Client: The target is an RNA methyltransferase from Alphaproteobacteria, with this sequence: MTMTRKFLLVADGSDESRMAAYFAARRARNTGGAVTILAVAEADGSGELWLGVGEAMRAEALTRAETALECLAEDVEEVTGARPEVILREGVMLDELRKLISEDDAIAILVLGAAPEGDGPGPLVAGLARGKGLFDERVIPVTVIPAGLTREQLKALA

The starting minibinder is: PSEEELQALFEEIKQILEEARQADTEEEFEALLEELEEILEELDGMDPDDPAVQALEKFAKVAYSSVEMLQGMERRRRRRAARRQ

Modelled complex:
């Protein structure tokens, strides 16, 4: 059996994640690969005063992550014609990303979008630029899609 | 602010989120966003050092962001349906 190479995406509801998804989907289509999408519901440590607030915020974090996943999955399926693998985790974004890359050897490339605003490219991309440890055990290439590219440009480059 | 008042705001935010999951018109989403803005204004008038006020303000902001995400998804769903026709 030939192992299908996976293009890994992170779903966070941002416009830049959707541009990354478009590029990854085009690459997967052009190479016979597949797309895998990770969303991480990050725990909020607030709300101890009432029993219900902490649970409500956690439930909402899960719902937002699920919504972001479905948005990207629909975008990817529109391009590739195939439903991508979707993975929902609870935890800290970098930790869960590292764990997934370590767990699944078919994940070949991580594709991220850079935020367009002047405060920086976004926390995940900024963290990678500072050498934060996605790569403690297994190293994979990271492709960062900068702000300002159009879908036409990305299609031509995929 | 009384415990009853804070509890009522908490239940309002939860109700708004439930309604947002069932909304499908632009007017519905905008009405829900306005309700959350009113809740945030009420909370702004309360003690900023009260942990319950801080927690509800954070929850309301999370809810606002969630309603915006659902609004965007519905706009996108409509565009896809229109292209198929």

Consultant: All the structures and outcomes we discuss are computed predictions, untested by experiment.

Client: What does Met73→Gln/Arg80→Tyr do in the binder?

Consultant: Met73 rests on target Thr67, while Arg80 forms salt bridges with target Glu74, Asp75 and Glu78. Predicted binding is about unchanged, so the starting sequence remains the working design. Gln73 only grazes the target, and Tyr80 hydrogen-bonds to Glu78, perhaps offsetting the lost charge pairs.

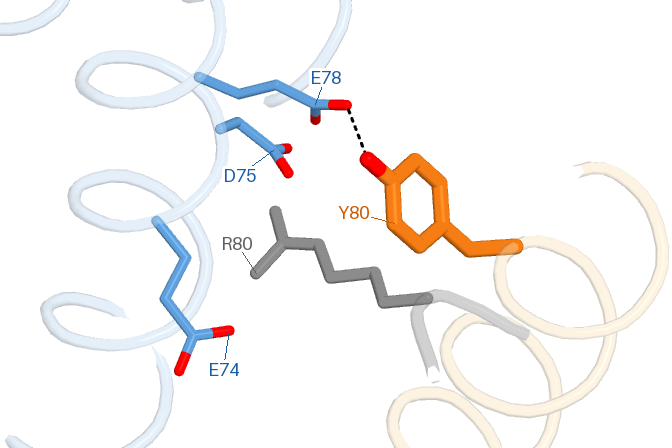
Arg80→Tyr, with the old side chain gray, the new one orange, and target Glu74, Asp75 and Glu78 blue. These views use one predicted model apiece and draw its polar contacts as dashes; the description keeps to bonds found in a majority of the models.

Client: And Leu17→Lys/Phe59→Ile?

Consultant: Leu17, in the binder's first helix, touches target Glu60; Phe59, in its third, covers target Ala56 and Met57. The calculation strongly disfavors this variant. Lys17 pairs with Glu60 while binder Arg21 loses that salt bridge, and Ile59 meets Met57 and Glu60. Losing the ring may hurt, but either mutation could be responsible.

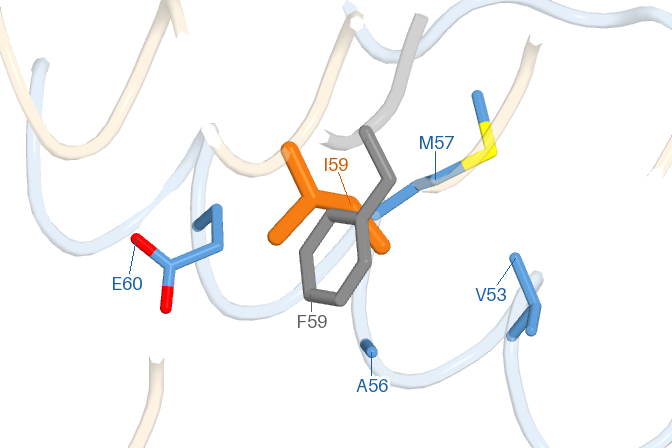
Phe59→Ile beside target Val53, Ala56, Met57 and Glu60.

Client: What about Met73→Val alone?

Consultant: Replacing that methionine on target Thr67 is predicted to improve binding, and Val73 enters the working design. Valine only brushes Thr67, while binder Arg77 gains a salt bridge to target Glu74. A shorter side chain may let the helix settle better.

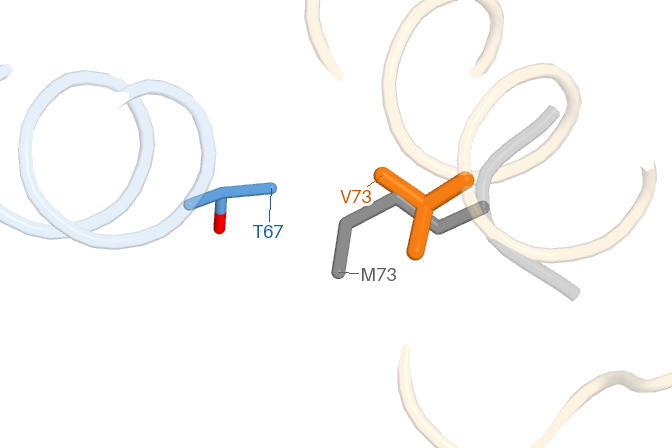
Met73→Val next to target Thr67.

Client: How does Phe10→Ile/Ser65→Glu fare?

Consultant: Phe10 lies across target Gly52, Val53 and Ala56, and Ser65 hydrogen-bonds to target Arg64. The pair is predicted to impair binding and is dropped. Ile10 contacts target Trp50 and Val53, and Glu65 pairs with Arg64. That salt bridge may not repay the altered packing, though the effects aren't separated.

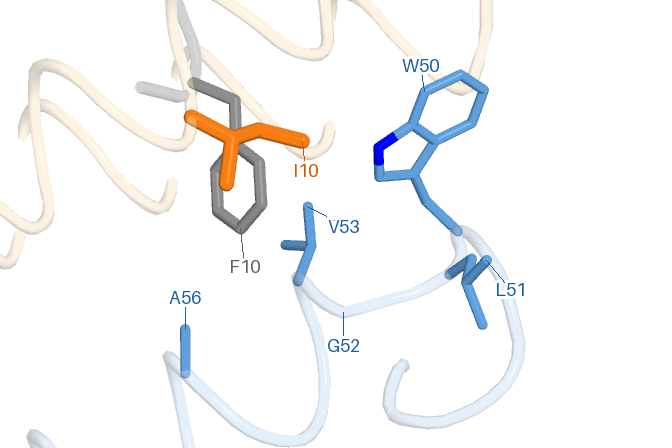
Phe10→Ile among target Trp50, Gly52, Val53 and Ala56.

Client: And Phe59→Val?

Consultant: This removes the ring lying on target Ala56 and Met57. Predicted binding is greatly impaired, so Phe59 stays. Val59 touches target Ala56 and Glu60, and binder Phe10 slips off target Gly52 and Val53. Valine is probably too small to support this hydrophobic patch.

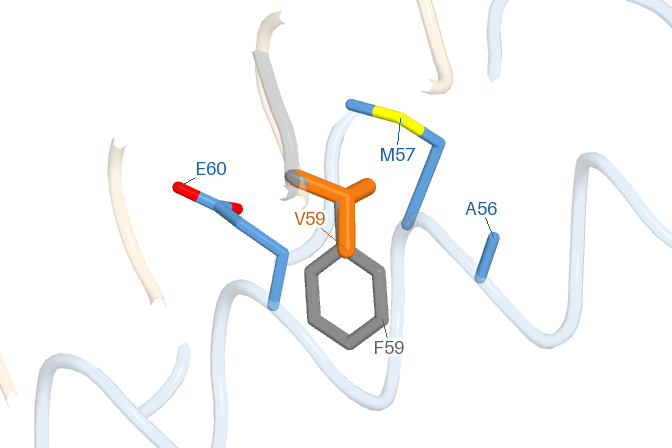
Phe59→Val near target Ala56, Met57 and Glu60, with the old binder superimposed on the new pose.

Client: What happens with Arg76→Ile/Arg83→Gly?

Consultant: Arg76 touches target Cys71 and the like-charged Arg18; Arg83 pairs with target Glu78. The calculation shows no clear preference, and the working design stands. Ile76 still meets Arg18, while Gly83 has no lasting contact. Reduced repulsion might balance the lost salt bridge.

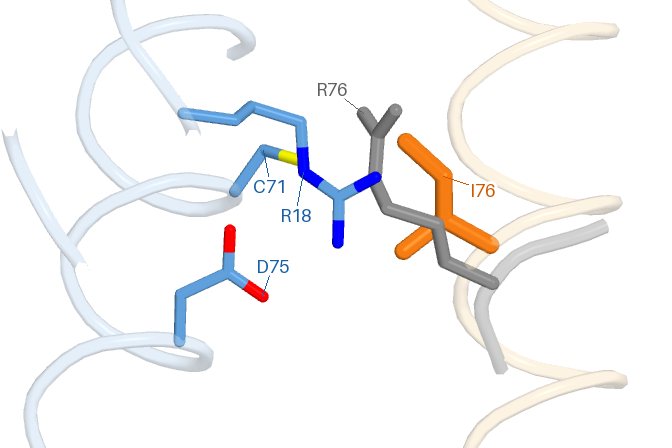
Arg76→Ile with target Arg18, Cys71 and Asp75.

Client: And Phe10→Leu/Asp50→Asn?

Consultant: Phe10 spans target Gly52, Val53 and Ala56, whereas Asp50, in a binder loop, has no stable target partner. Predicted binding holds about level, and neither mutation is kept. Leu10 retains only Val53, and Asn50 remains unengaged, so reduced coverage seems tolerable here.

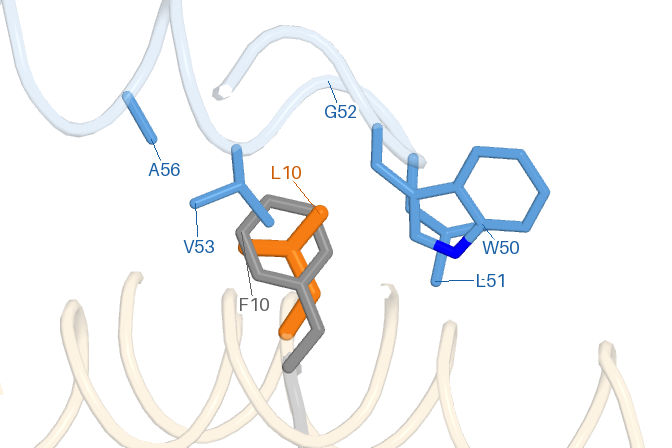
Phe10→Leu facing target Gly52, Val53 and Ala56.

Client: What of Val62→Asp/Met69→Glu?

Consultant: Val62 sits against target Met57 and Glu60, and Met69 against target Arg64, Thr67 and Ala68. This variant is heavily disfavored by the calculation. Both acids make only glancing contacts, and binder Ser65 loses its hydrogen bond to Arg64. Stripping water from charged groups is costly, which probably makes them poor replacements for nonpolar packing.

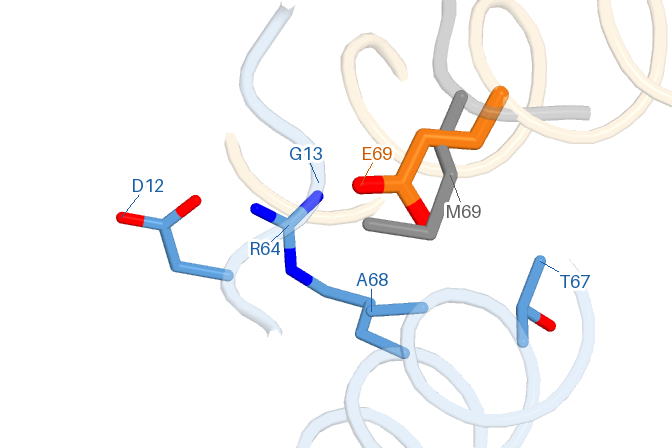
Met69→Glu beside target Gly13, Arg64, Thr67 and Ala68.

Client: How about Met69→Phe/Arg76→Leu?

Consultant: Met69 has those same partners, and Arg76 adjoins target Arg18 and Cys71. Binding is predicted to improve, and both mutations are carried forward. Phe69 keeps methionine's contacts and also reaches Gly13 in a target loop; Leu76 meets Arg18 without a positive charge. Fuller packing, less repulsion or both could explain the gain.

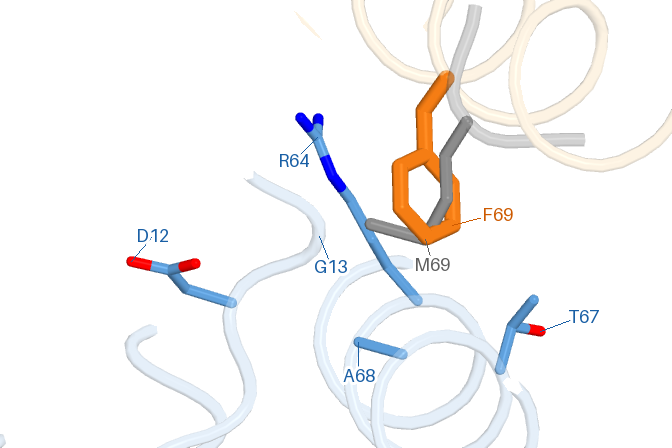
Met69→Phe beside target Gly13, Arg64, Thr67 and Ala68.

Client: And Phe69→Ile?

Consultant: The ring being replaced spans target Gly13, Arg64, Thr67 and Ala68. The mutation is predicted to impair binding severely, so Phe69 remains. Ile69 merely skims Arg64 and Thr67, and binder Val73 loses contacts too. Hydrophobicity alone seems insufficient; this site apparently needs reach.

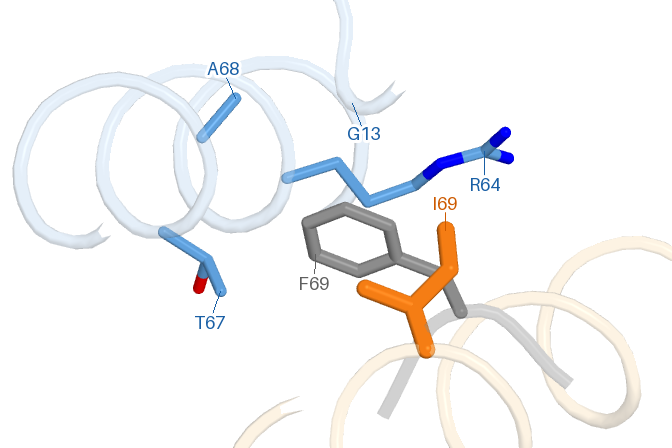
Phe69→Ile with target Gly13, Arg64, Thr67 and Ala68.

Client: What does Ala52→Gly/Leu76→His do?

Consultant: Ala52 leans on target Trp50, and Leu76 on target Arg18. The calculation favors this variant, which becomes the working design. Gly52 hardly reaches Trp50, but His76 keeps Arg18 and hydrogen-bonds to target Asp75, while binder Arg79 pairs with target Asp15. These polar contacts plausibly help, though neither mutation can be credited alone.

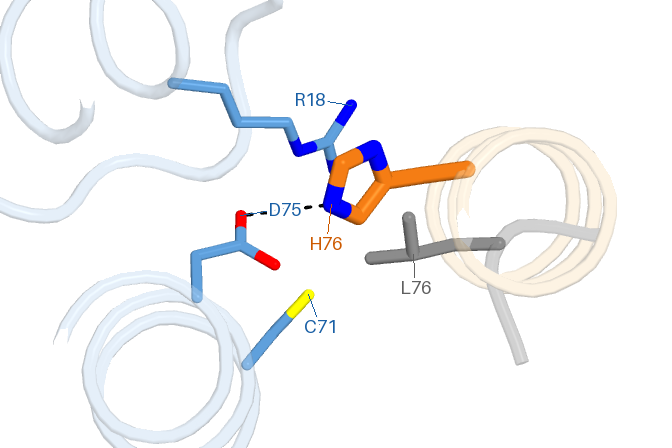
Leu76→His near target Arg18, Cys71 and Asp75.

Client: And Phe10→Leu/His76→Arg?

Consultant: Phe10 covers target Gly52, Val53 and Ala56; His76 engages target Arg18 and Asp75. Together the mutations are predicted to impair binding and are set aside. Leu10 just grazes Val53. Arg76 pairs with target Asp15 but lacks the Asp75 bond and puts positive charge beside Arg18. Since Leu10 is tolerated in an earlier variant, arginine is the likelier cause.

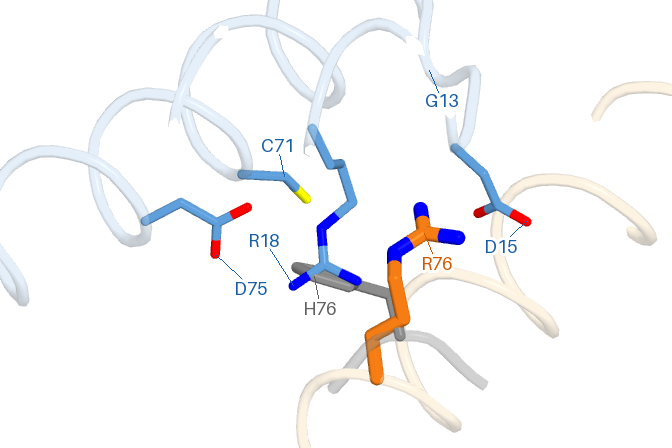
His76→Arg among target Asp15, Arg18 and Asp75.

Client: What about Phe10→Leu/Val73→Pro?

Consultant: Phe10 starts on the same patch, and Val73 lightly touches target Arg18, Thr67 and Cys71. The calculation strongly disfavors the pair. Leu10 shifts to target Leu51, Pro73 makes no lasting contact, and binder His76 loses target Asp75. Proline lacks the backbone hydrogen that helices rely on, so it may distort the third helix.

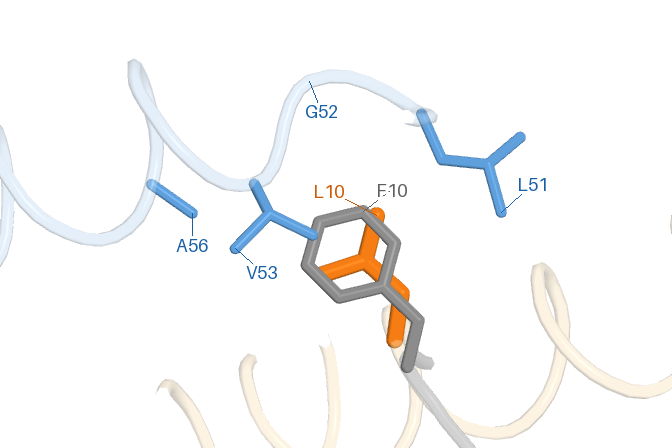
Phe10→Leu with target Leu51, Gly52, Val53 and Ala56.

Client: How does Phe59→Tyr/Arg83→Met fare?

Consultant: Phe59 now contacts target Val53, Ala56 and Met57, and Arg83 lies against target Arg151. Predicted binding is essentially unchanged, and neither is adopted. Tyr59 keeps the same partners, suggesting that the ring is what counts, while Met83 disengages.

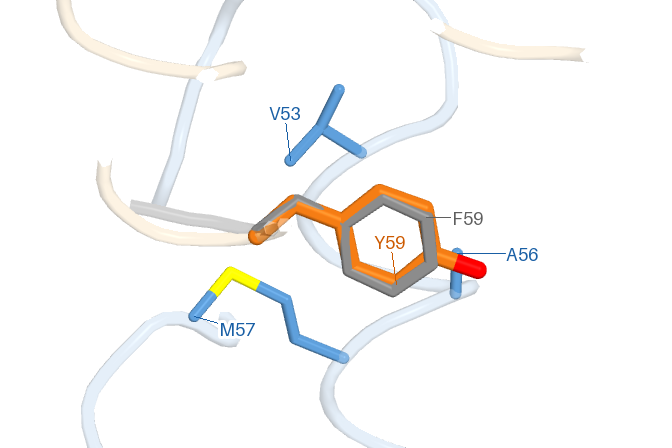
Phe59→Tyr against target Val53, Ala56 and Met57.

Client: And Leu6→Tyr/Phe59→Trp?

Consultant: Leu6 touches target Trp50, and Phe59 target Val53, Ala56 and Met57. The calculation rates this about even with the working design, which stays. Tyr6 keeps Trp50, and Trp59 keeps Ala56 and Met57. Extra bulk seems to fit without adding anything.

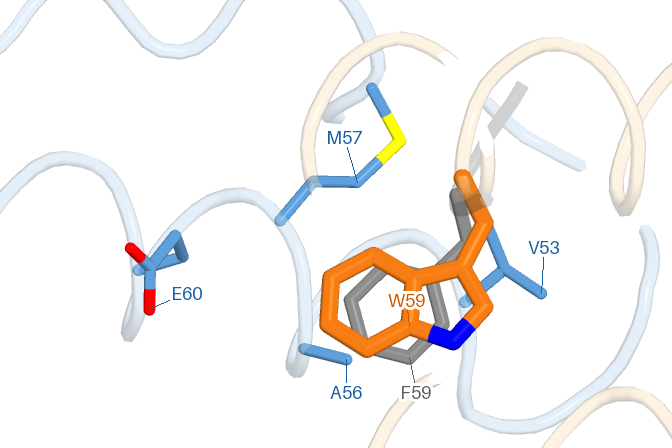
Phe59→Trp beside target Val53, Ala56, Met57 and Glu60.

Client: What happens with Lys58→Ala?

Consultant: Lys58 forms a salt bridge with target Glu48 and rests on target Met57. The mutation is predicted to be roughly neutral and isn't retained. Ala58 holds only Met57, so the salt bridge probably contributes little.

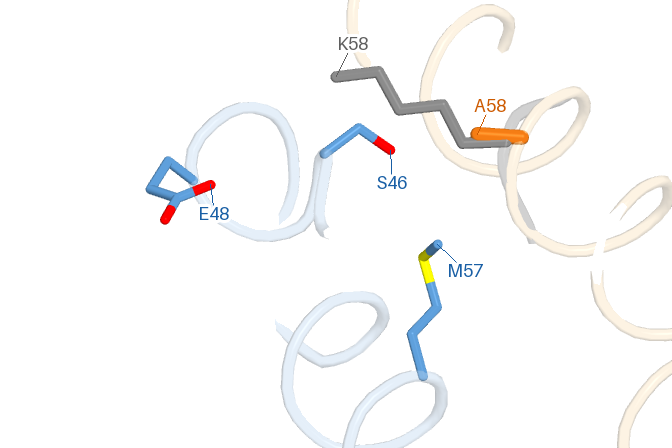
Lys58→Ala near target Ser46, Glu48 and Met57.

Client: And Lys58→Tyr/Phe59→Trp?

Consultant: Lys58 again starts on target Glu48 and Met57, and Phe59 on target Val53, Ala56 and Met57. Predicted binding scarcely moves, leaving the working design in place. Tyr58 meets Met57, while Trp59 trades Val53 for target Glu60. The patch may already be adequately filled.

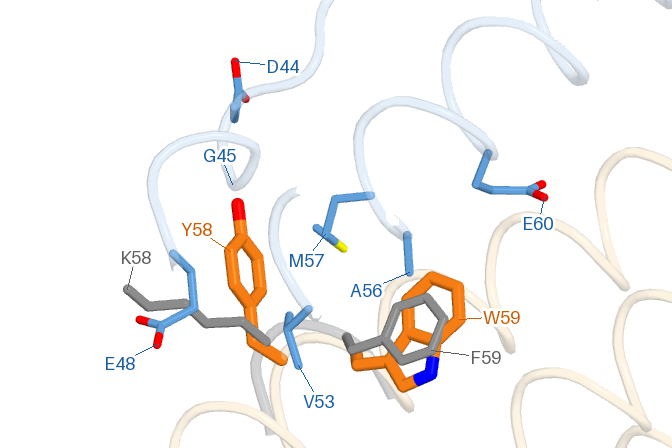
Lys58→Tyr/Phe59→Trp with target Glu48, Val53, Ala56, Met57 and Glu60.

Client: Which design comes out best overall?

Consultant: The one carrying Ala52→Gly/Met69→Phe/Met73→Val/Arg76→His. It is predicted to bind far better than the start, with a confidently modelled interface: PSEEELQALFEEIKQILEEARQADTEEEFEALLEELEEILEELDGMDPDDPGVQALEKFAKVAYSSVEFLQGVERHRRRRAARRQ

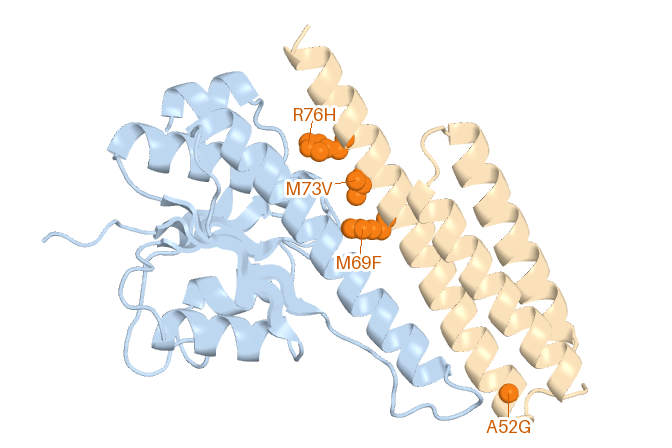
The final complex, with the target pale blue, the binder pale orange and side chains that differ from the start as orange spheres.

Client: So what does this target want from a binder?

Consultant: The predictions favor aromatic anchors at binder positions 59 and 69, the first over target Val53, Ala56 and Met57, the second reaching across target Arg64, Thr67 and Ala68 to Gly13. Smaller branched side chains do much worse at both. Phenylalanine suffices at 59, where larger rings are tolerated. Binder Phe10 extends that hydrophobic patch, though the evidence for needing it is mixed.

Around these anchors, the calculation favors compact valine at binder position 73 and, less certainly, histidine at 76, which can bond to target Asp75 while remaining uncharged beside target Arg18. The best model also keeps binder Arg21 and Ser66 on target Glu60, binder Ser65 on target Arg64, and binder Arg80 on target Glu74 and Asp75, while binder positions 58 and 83 look permissive. The variants carrying acids at both 62 and 69, proline at 73 or arginine restored at 76 are disfavored, so those choices are best avoided, although each warning comes from paired mutations.